Q: The target is a tetratricopeptide repeat-containing protein from Bacillaceae, possibly just one domain of it: MPFFKRKKQEQQPKTEEQQTVKKEHLLEEIETYQNRLANGDNEDSVPLFNMLGSLYFELEDYDQAIHFYEQSIEQKKAIGKAFTDLVKLYNVKRKQASNAKDHQAVQYYLQKSDELMKLTKDSIRENM

The starting design is a 74-residue minibinder: QLYFKTKEDAKKAYYEIMKKYGLEAKDYDFESEKSFQAISLFYLQVEQRKDLEEEEHKKQVKKLAKQLDDILNN

Structure prediction before any mutation:
């Protein structure tokens, strides 16, 4: 009976085996981009930093995702995925700090968000 | 996701937030890409901080609106 009555199961979690395979593929991609970053001959690092930030974000390694997105923004202050992902990441870290009652970390990540917004003005000038 | 499909949707969202929190809305150039991107970031941060208590969230929205104005009013 269950196989004859299909419905949309958009919220079903993946199996543990599928999650492990996905994680292994993400780690392989990270290694590839880290090698390109280490071996670059004046290659533009911004796309590499953005890809590493995105891969670590997908892994839920928020500290590494922040690290690489911050390096991306430092080199090129363009409004885009790095900015929006950093806003989300700083808020993830602020929420975690709030749940842990770590008031210093809460203020730290609010300040990081404020600093990011100030860079938006510079980003517009850089695109000119 | 918090990005809007159209600049008109972003404009509507901006005015709705400003009205909800009793803040004076500004008449920016809502057709510009600059305004579209800045308002999208403003909205994202308002939504991301909704876990805060109501009074603190209102203070954060007021601060975010000032930051938005600093970006767009220069």
């Amino acid at each position: 009976m269950p196989f004859f009555k299909r419905k949309k199961q958009e919220q079903q979690p993946k199996t543990e085996e599928q999650q492990t395979v996905k994680k292994e593929h993400l780690l392989e991609e990270i290694e590839t981009y880290q090698n390109r970053l280490a071996n670059g001959d004046n290659e533009d690092s911004v796309p590499l930093f953005n890809m590493l930030g995105s891969l670590y974000f997908e892994l839920e390694d928020y500290d590494q995702a922040i690290h690489f997105y911050e390096q991306s923004i430092e080199q090129k202050k363009a409004i885009g995925k790095a900015f929006t992902d950093l806003v989300k990441l700083y808020n993830v870290k602020r929420k975690q700090a709030s749940n842990a009652k770590d008031h210093q970390a809460v203020q730290y990540y609010l300040q990081k968000s404020d600093e990011l917004m100030k860079l938006t003005k510079d980003s517009i000038r850089e695109n000119m | 996701q918090l990005y809007f499909k159209t600049k008109e949707d972003a404009k509507k969202a901006y005015y709705e937030i400003m009205k909800k929190y009793g803040l004076e809305a500004k008449d920016y150039d809502f057709e510009s890409e600059k305004s579209f991107q800045a308002i999208s970031l403003f909205y994202l941060q308002v939504e991301q901080r909704k876990d805060l208590e109501e009074e603190e969230h209102k203070k954060q929205v007021k601060k975010l609106a000032k930051q938005l104005d600093d970006i767009l009013n220069n």

How does it sit on the target?

A: Every structure and outcome here is a computed prediction, unchecked by experiment. The binder uses its second and third helices. Its Leu41, Leu44 and Gln45 cover a largely hydrophobic target patch that includes Ile79, Val87 and Met117, and its Gln48 lies against the target's Lys88 and Asn91. Binder Asp51 forms a salt bridge with target Arg94, while target Asp114 takes a salt bridge from binder Lys63 and a hydrogen bond from binder Gln67.

Q: What happens with asparagine in place of Gln67, in the binder's third helix?

A: Predicted affinity is about the same. The shorter amide loses the hydrogen bond to target Asp114, but binder Gln45 and Arg49 gain bonds to target Ser113, which may compensate. The change is not kept.

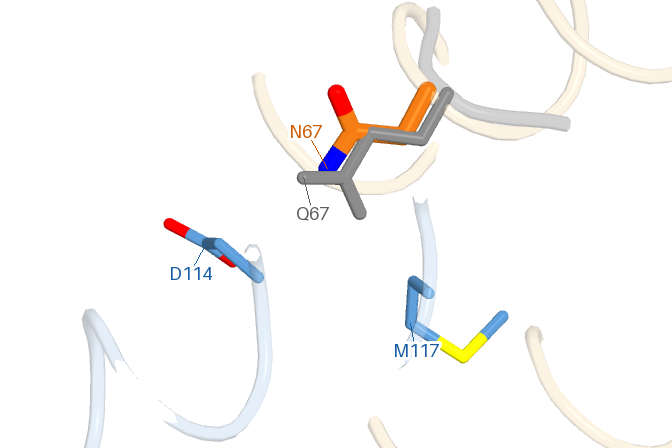
Asparagine (orange) in place of Gln67 (gray), with target Asp114 and Met117 (blue). Throughout, dashed lines are the polar contacts of just the one model drawn; the description keeps to bonds found in a majority of the models.

Q: And arginine in place of Gln67?

A: This mutant is predicted to bind worse and is dropped. Arginine could pair with an acid, yet it only grazes target Asp114, Met117 and Lys118, and the original hydrogen bond goes. Its positive charge may sit poorly near that lysine.

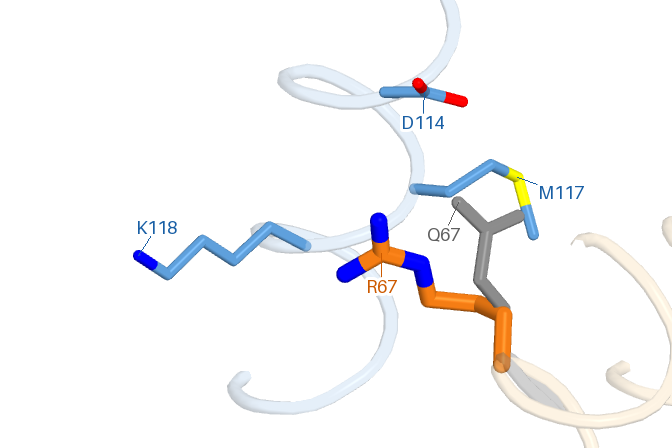
Arginine in place of Gln67, with target Asp114, Met117 and Lys118.

Q: What about glutamate in place of Gln1, with leucine in place of Asn74?

A: The prediction comes out level, so neither is kept. These are the binder's two ends. Position 1 has no lasting target contact either way, and leucine gives up only faint contact with target Lys121 and Arg125.

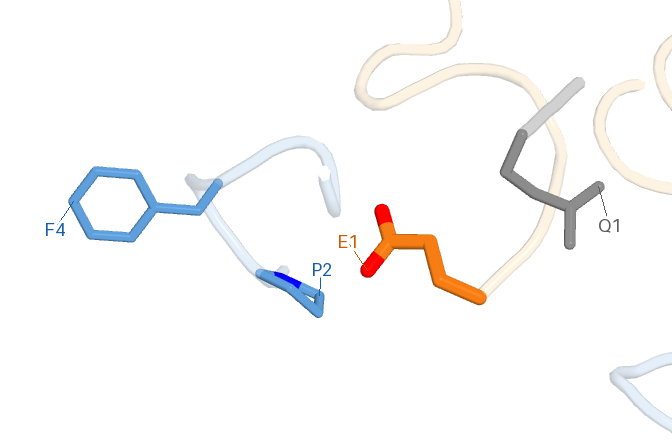
Glutamate in place of Gln1, with the old binder overlaid on the new pose and target Pro2 and Phe4 drawn.

Q: How does histidine in place of Gln37, in the second helix, fare?

A: It is predicted to bind about as well. Either side chain rests against target Ile79, so the ring seems to add little. Gln37 stays.

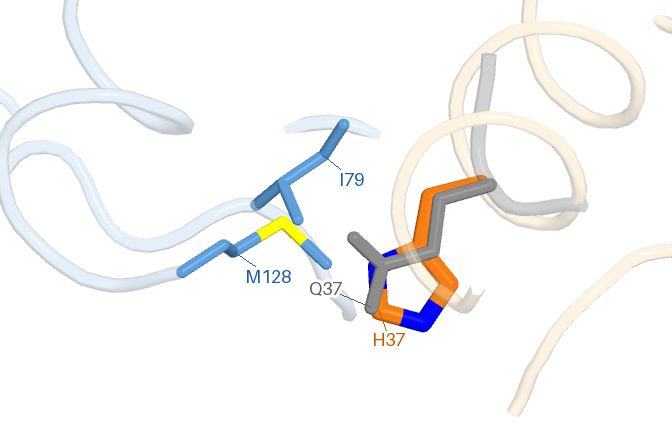
Histidine in place of Gln37, with target Ile79 and Met128.

Q: And asparagine in place of Arg49, with arginine in place of Lys63?

A: Predicted affinity is lower, and both are discarded. Binder Arg63 preserves the salt bridge to target Asp114. In the second helix, the shorter Asn49 loses light contact with target Leu110, Ser113 and Asp114, and neighbouring Gln48 loses a backbone hydrogen bond to target Arg94. Lost reach may matter, but either change could be responsible.

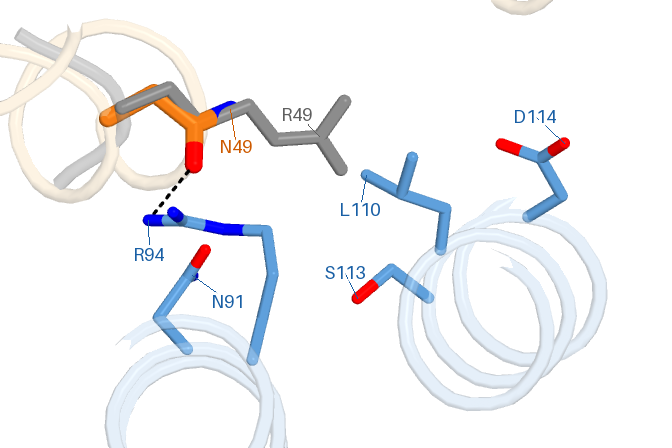
Asparagine in place of Arg49, with target Asn91, Arg94, Leu110, Ser113 and Asp114.

Q: What does methionine in place of Gln60 do?

A: It leaves predicted affinity essentially unchanged and is not kept. This third-helix position only skims target Leu110 before and after, probably too lightly for a hydrophobic side chain to help.

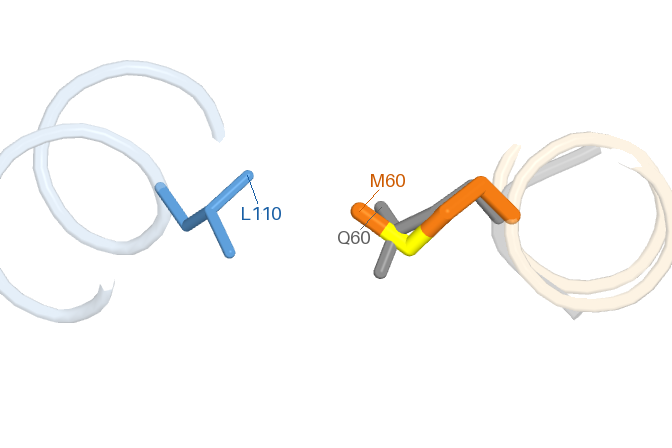
Methionine in place of Gln60, with target Leu110.

Q: How about tryptophan in place of Arg49, with glutamate in place of Asp51?

A: The mutant comes out far behind in the prediction and is dropped. It cannot be placed reliably on the target, so no new contacts explain the result. A bulky ring might not fit where arginine lay, or the longer acid might disturb the binder loop's salt bridge to target Arg94.

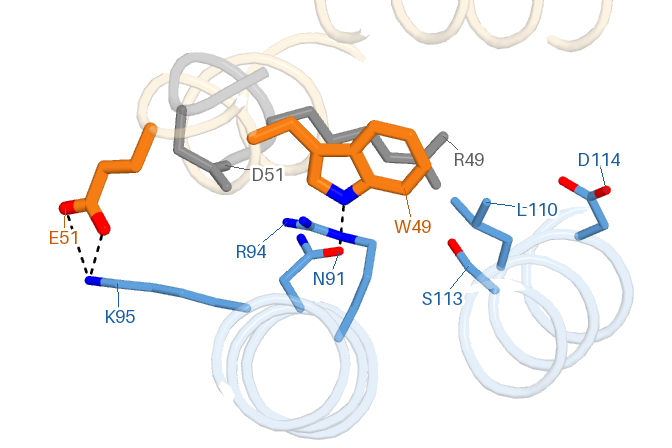
Tryptophan in place of Arg49 and glutamate in place of Asp51, with target residues including Arg94, Lys95 and Asp114.

Q: And aspartate in place of Asn74?

A: Predicted binding hardly moves. A faint contact with target Arg125 becomes a salt bridge, but charge pairs at a chain end often gain little because water competes for them. The starting design remains the best design so far.

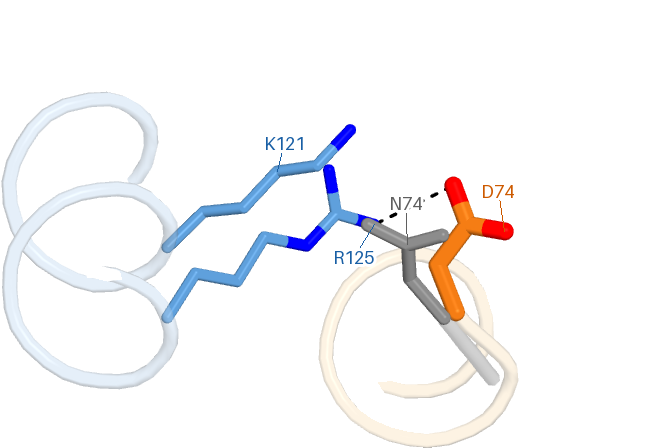
Aspartate in place of Asn74, with target Lys121 and Arg125.

Q: What about tryptophan in place of Phe42, with phenylalanine in place of His57?

A: This mutant is predicted to bind better and becomes the best design so far. In the second helix, Phe42 has no stable target contact, whereas the larger Trp42 reaches target Met117, whose side chain suits an aromatic ring. Binder Gln45 also gains a hydrogen bond to the backbone of target Ser113. Position 57, in the third helix, stays off the interface but could affect the binder's fold, so neither change can take the credit alone.

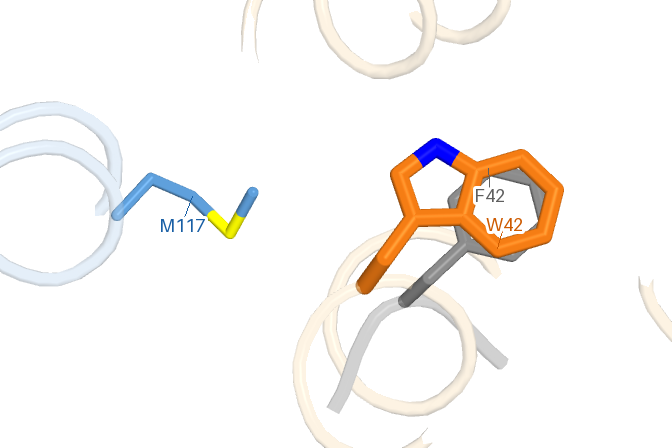
Tryptophan in place of Phe42, with target Met117.

Q: From there, what about leucine in place of Trp42, with threonine in place of Leu44?

A: Predicted affinity is far lower, so neither is kept. Leu42 does not reach target Met117, and Thr44 retains target Val87 but trades Thr84 for Lys88. Binder Gln45 also loses its bond to the target's Ser113 backbone. Both side chains shrink, plausibly leaving the hydrophobic patch less covered.

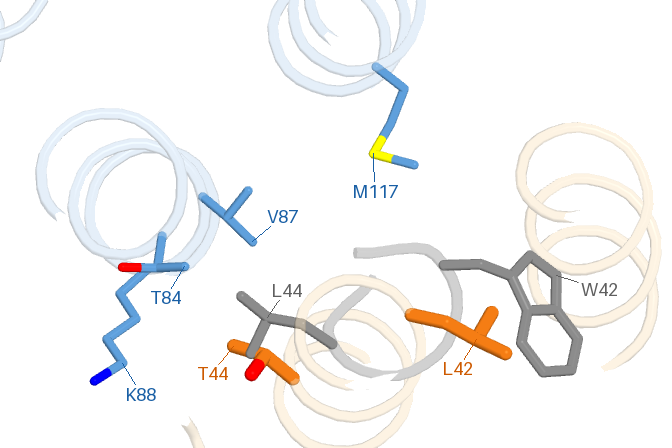
Threonine in place of Leu44 and leucine in place of Trp42, with target Thr84, Val87, Lys88 and Met117.

Q: And leucine in place of Gln45, in the second helix?

A: It is predicted to bind far worse, and Gln45 stays. Leucine meets target Val87 and Met117, but its side chain cannot replace glutamine's hydrogen bond to the backbone of target Ser113. The position appears to need a polar group despite its hydrophobic neighbours.

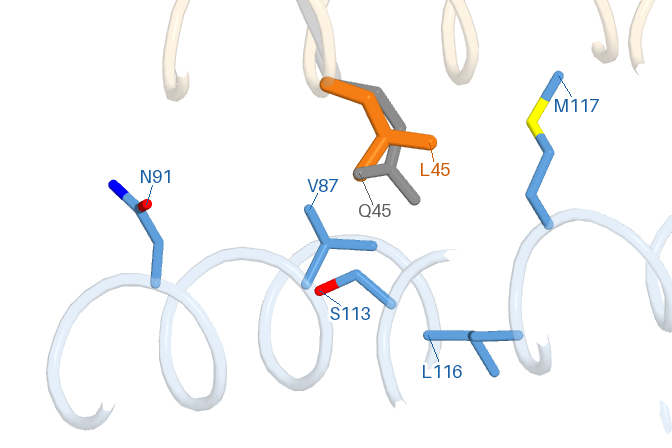
Leucine in place of Gln45, with target Val87, Asn91, Ser113, Leu116 and Met117.

Q: What happens with isoleucine in place of Gln67?

A: It comes out ahead in the prediction and is carried forward. In the design it replaces, Gln67 leans on target Met117; isoleucine fits against Asp114 and Lys118 as well. Even charged residues have carbon stretches, and a compact hydrophobic side chain seems to cover these better than the amides or arginine do.

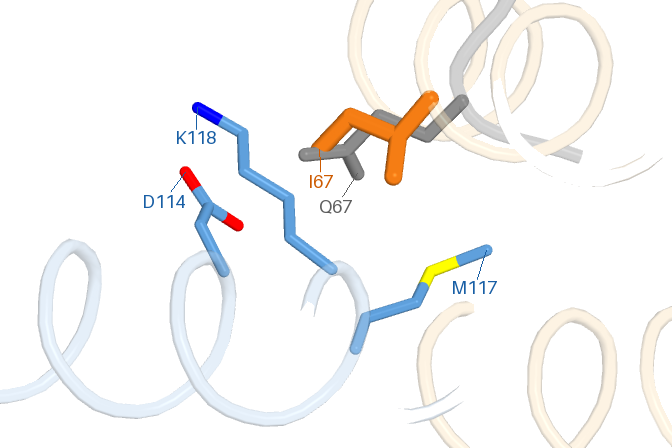
Isoleucine in place of Gln67, with target Asp114, Met117 and Lys118.

Q: How about isoleucine in place of Leu41, with phenylalanine in place of Gln48?

A: The prediction is about even, and both second-helix changes are set aside. Ile41 keeps target Ile79 and exchanges Thr120 for Phe83. Phe48 still covers target Val87, Lys88 and Asn91 but loses hydrogen bonding to Asn91. Gains and losses may cancel.

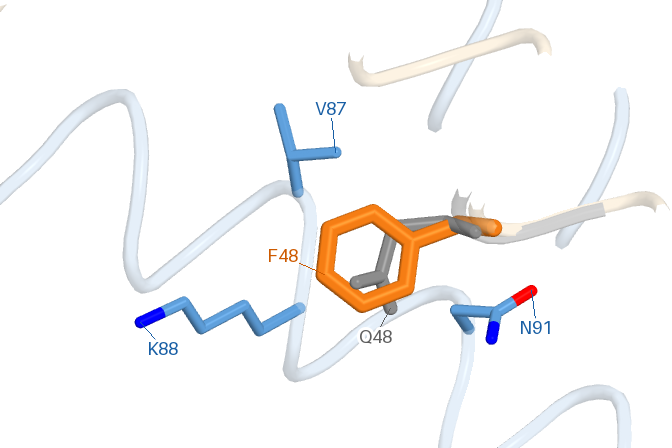
Phenylalanine in place of Gln48, with target Val87, Lys88 and Asn91.

Q: And alanine in place of Arg49?

A: Predicted affinity is much lower, so arginine stays. In the best design so far, Arg49 lies along target Leu110 and forms a salt bridge with target Asp114. Alanine can do neither, and a new hydrogen bond from binder Gln60 to that aspartate apparently cannot compensate. This fits the earlier paired losses that removed Arg49.

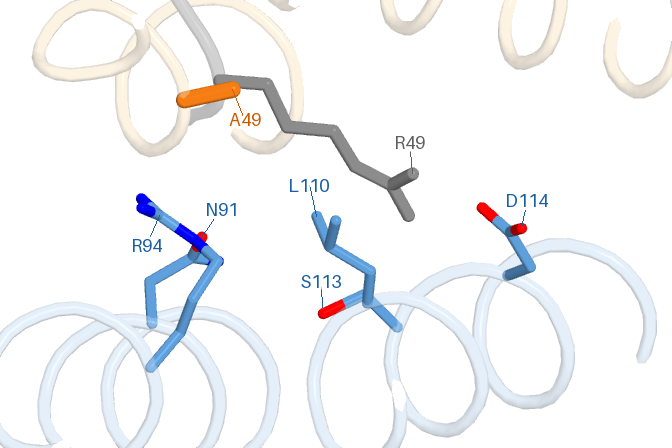
Alanine in place of Arg49, with target Asn91, Arg94, Leu110, Ser113 and Asp114.

Q: What about histidine in place of Lys63, with valine in place of Ile67?

A: The pair comes out far behind in the prediction and is dropped. Histidine, usually uncharged, offers target Asp114 a hydrogen bond instead of a salt bridge. The smaller valine keeps target Met117 and Lys118 but loses Asp114. Either or both may loosen the hold on that aspartate.

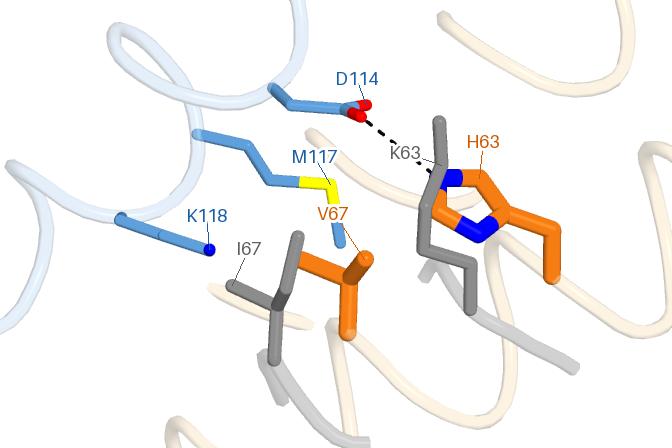
Valine in place of Ile67 and histidine in place of Lys63, with target Asp114, Met117 and Lys118.

Q: And asparagine in place of Gln45?

A: Predicted affinity is higher, and the change is kept. Asparagine gives up the bond to target Ser113's backbone but retains the one to its side chain, along with contact with target Val87 and Met117. Binder Leu41 shifts from target Ile79 and Thr120 to Thr84 and Val87. The shorter amide may let the helix settle better while supplying the polar group leucine lacks.

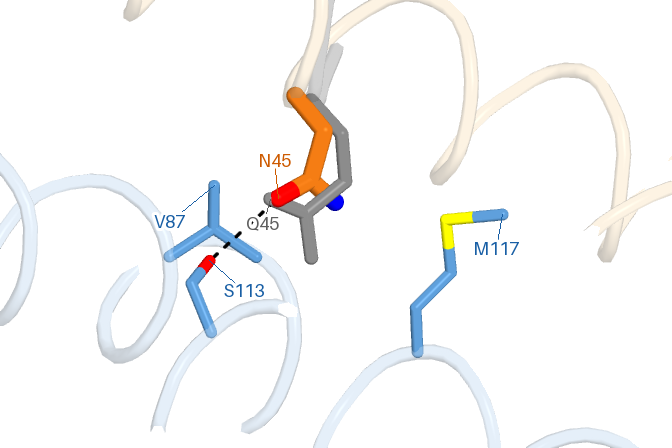
Asparagine in place of Gln45, with target Val87, Ser113 and Met117.

Q: Which design is best overall?

A: The one carrying Trp42, Asn45, Phe57 and Ile67. It is predicted to bind far better than the start, with a confidently modelled interface. Its sequence is: QLYFKTKEDAKKAYYEIMKKYGLEAKDYDFESEKSFQAISLWYLNVEQRKDLEEEEFKKQVKKLAKILDDILNN

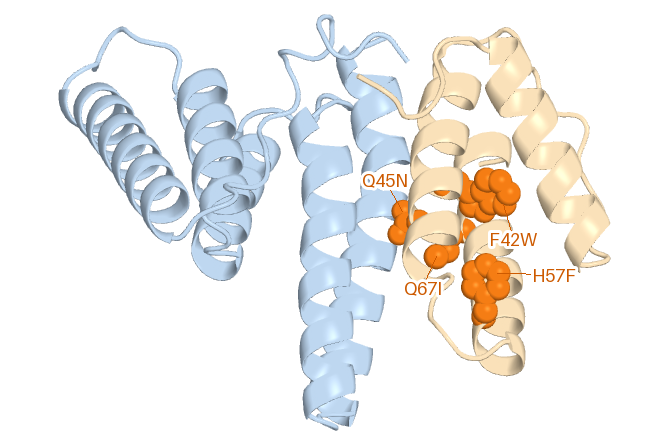
The whole final complex, with the target pale blue, the binder pale orange and the side chains that differ from the start as orange spheres.

Q: What does this target want from a binder?

A: The predictions favor hydrophobic cover around target Val87 and Met117, supplied by binder Leu41 and Leu44, a large aromatic at 42 and isoleucine at 67, though the evidence for 41, 42 and 44 comes from paired changes. Within that patch, they favor a short amide at binder position 45 that hydrogen-bonds to target Ser113. Long, positive side chains at binder positions 49 and 63 pair with target Asp114, with the clearest support for Arg49. Binder Gln48 and Asp51 add polar links to target Asn91 and Arg94.

The predictions argue against leucine at 45, arginine at 67 and removing Arg49, and against shrinking 42 and 44 together or 63 and 67 together. Changes at the binder's ends or at lightly touching Gln60 bring little predicted gain, even when a new salt bridge appears.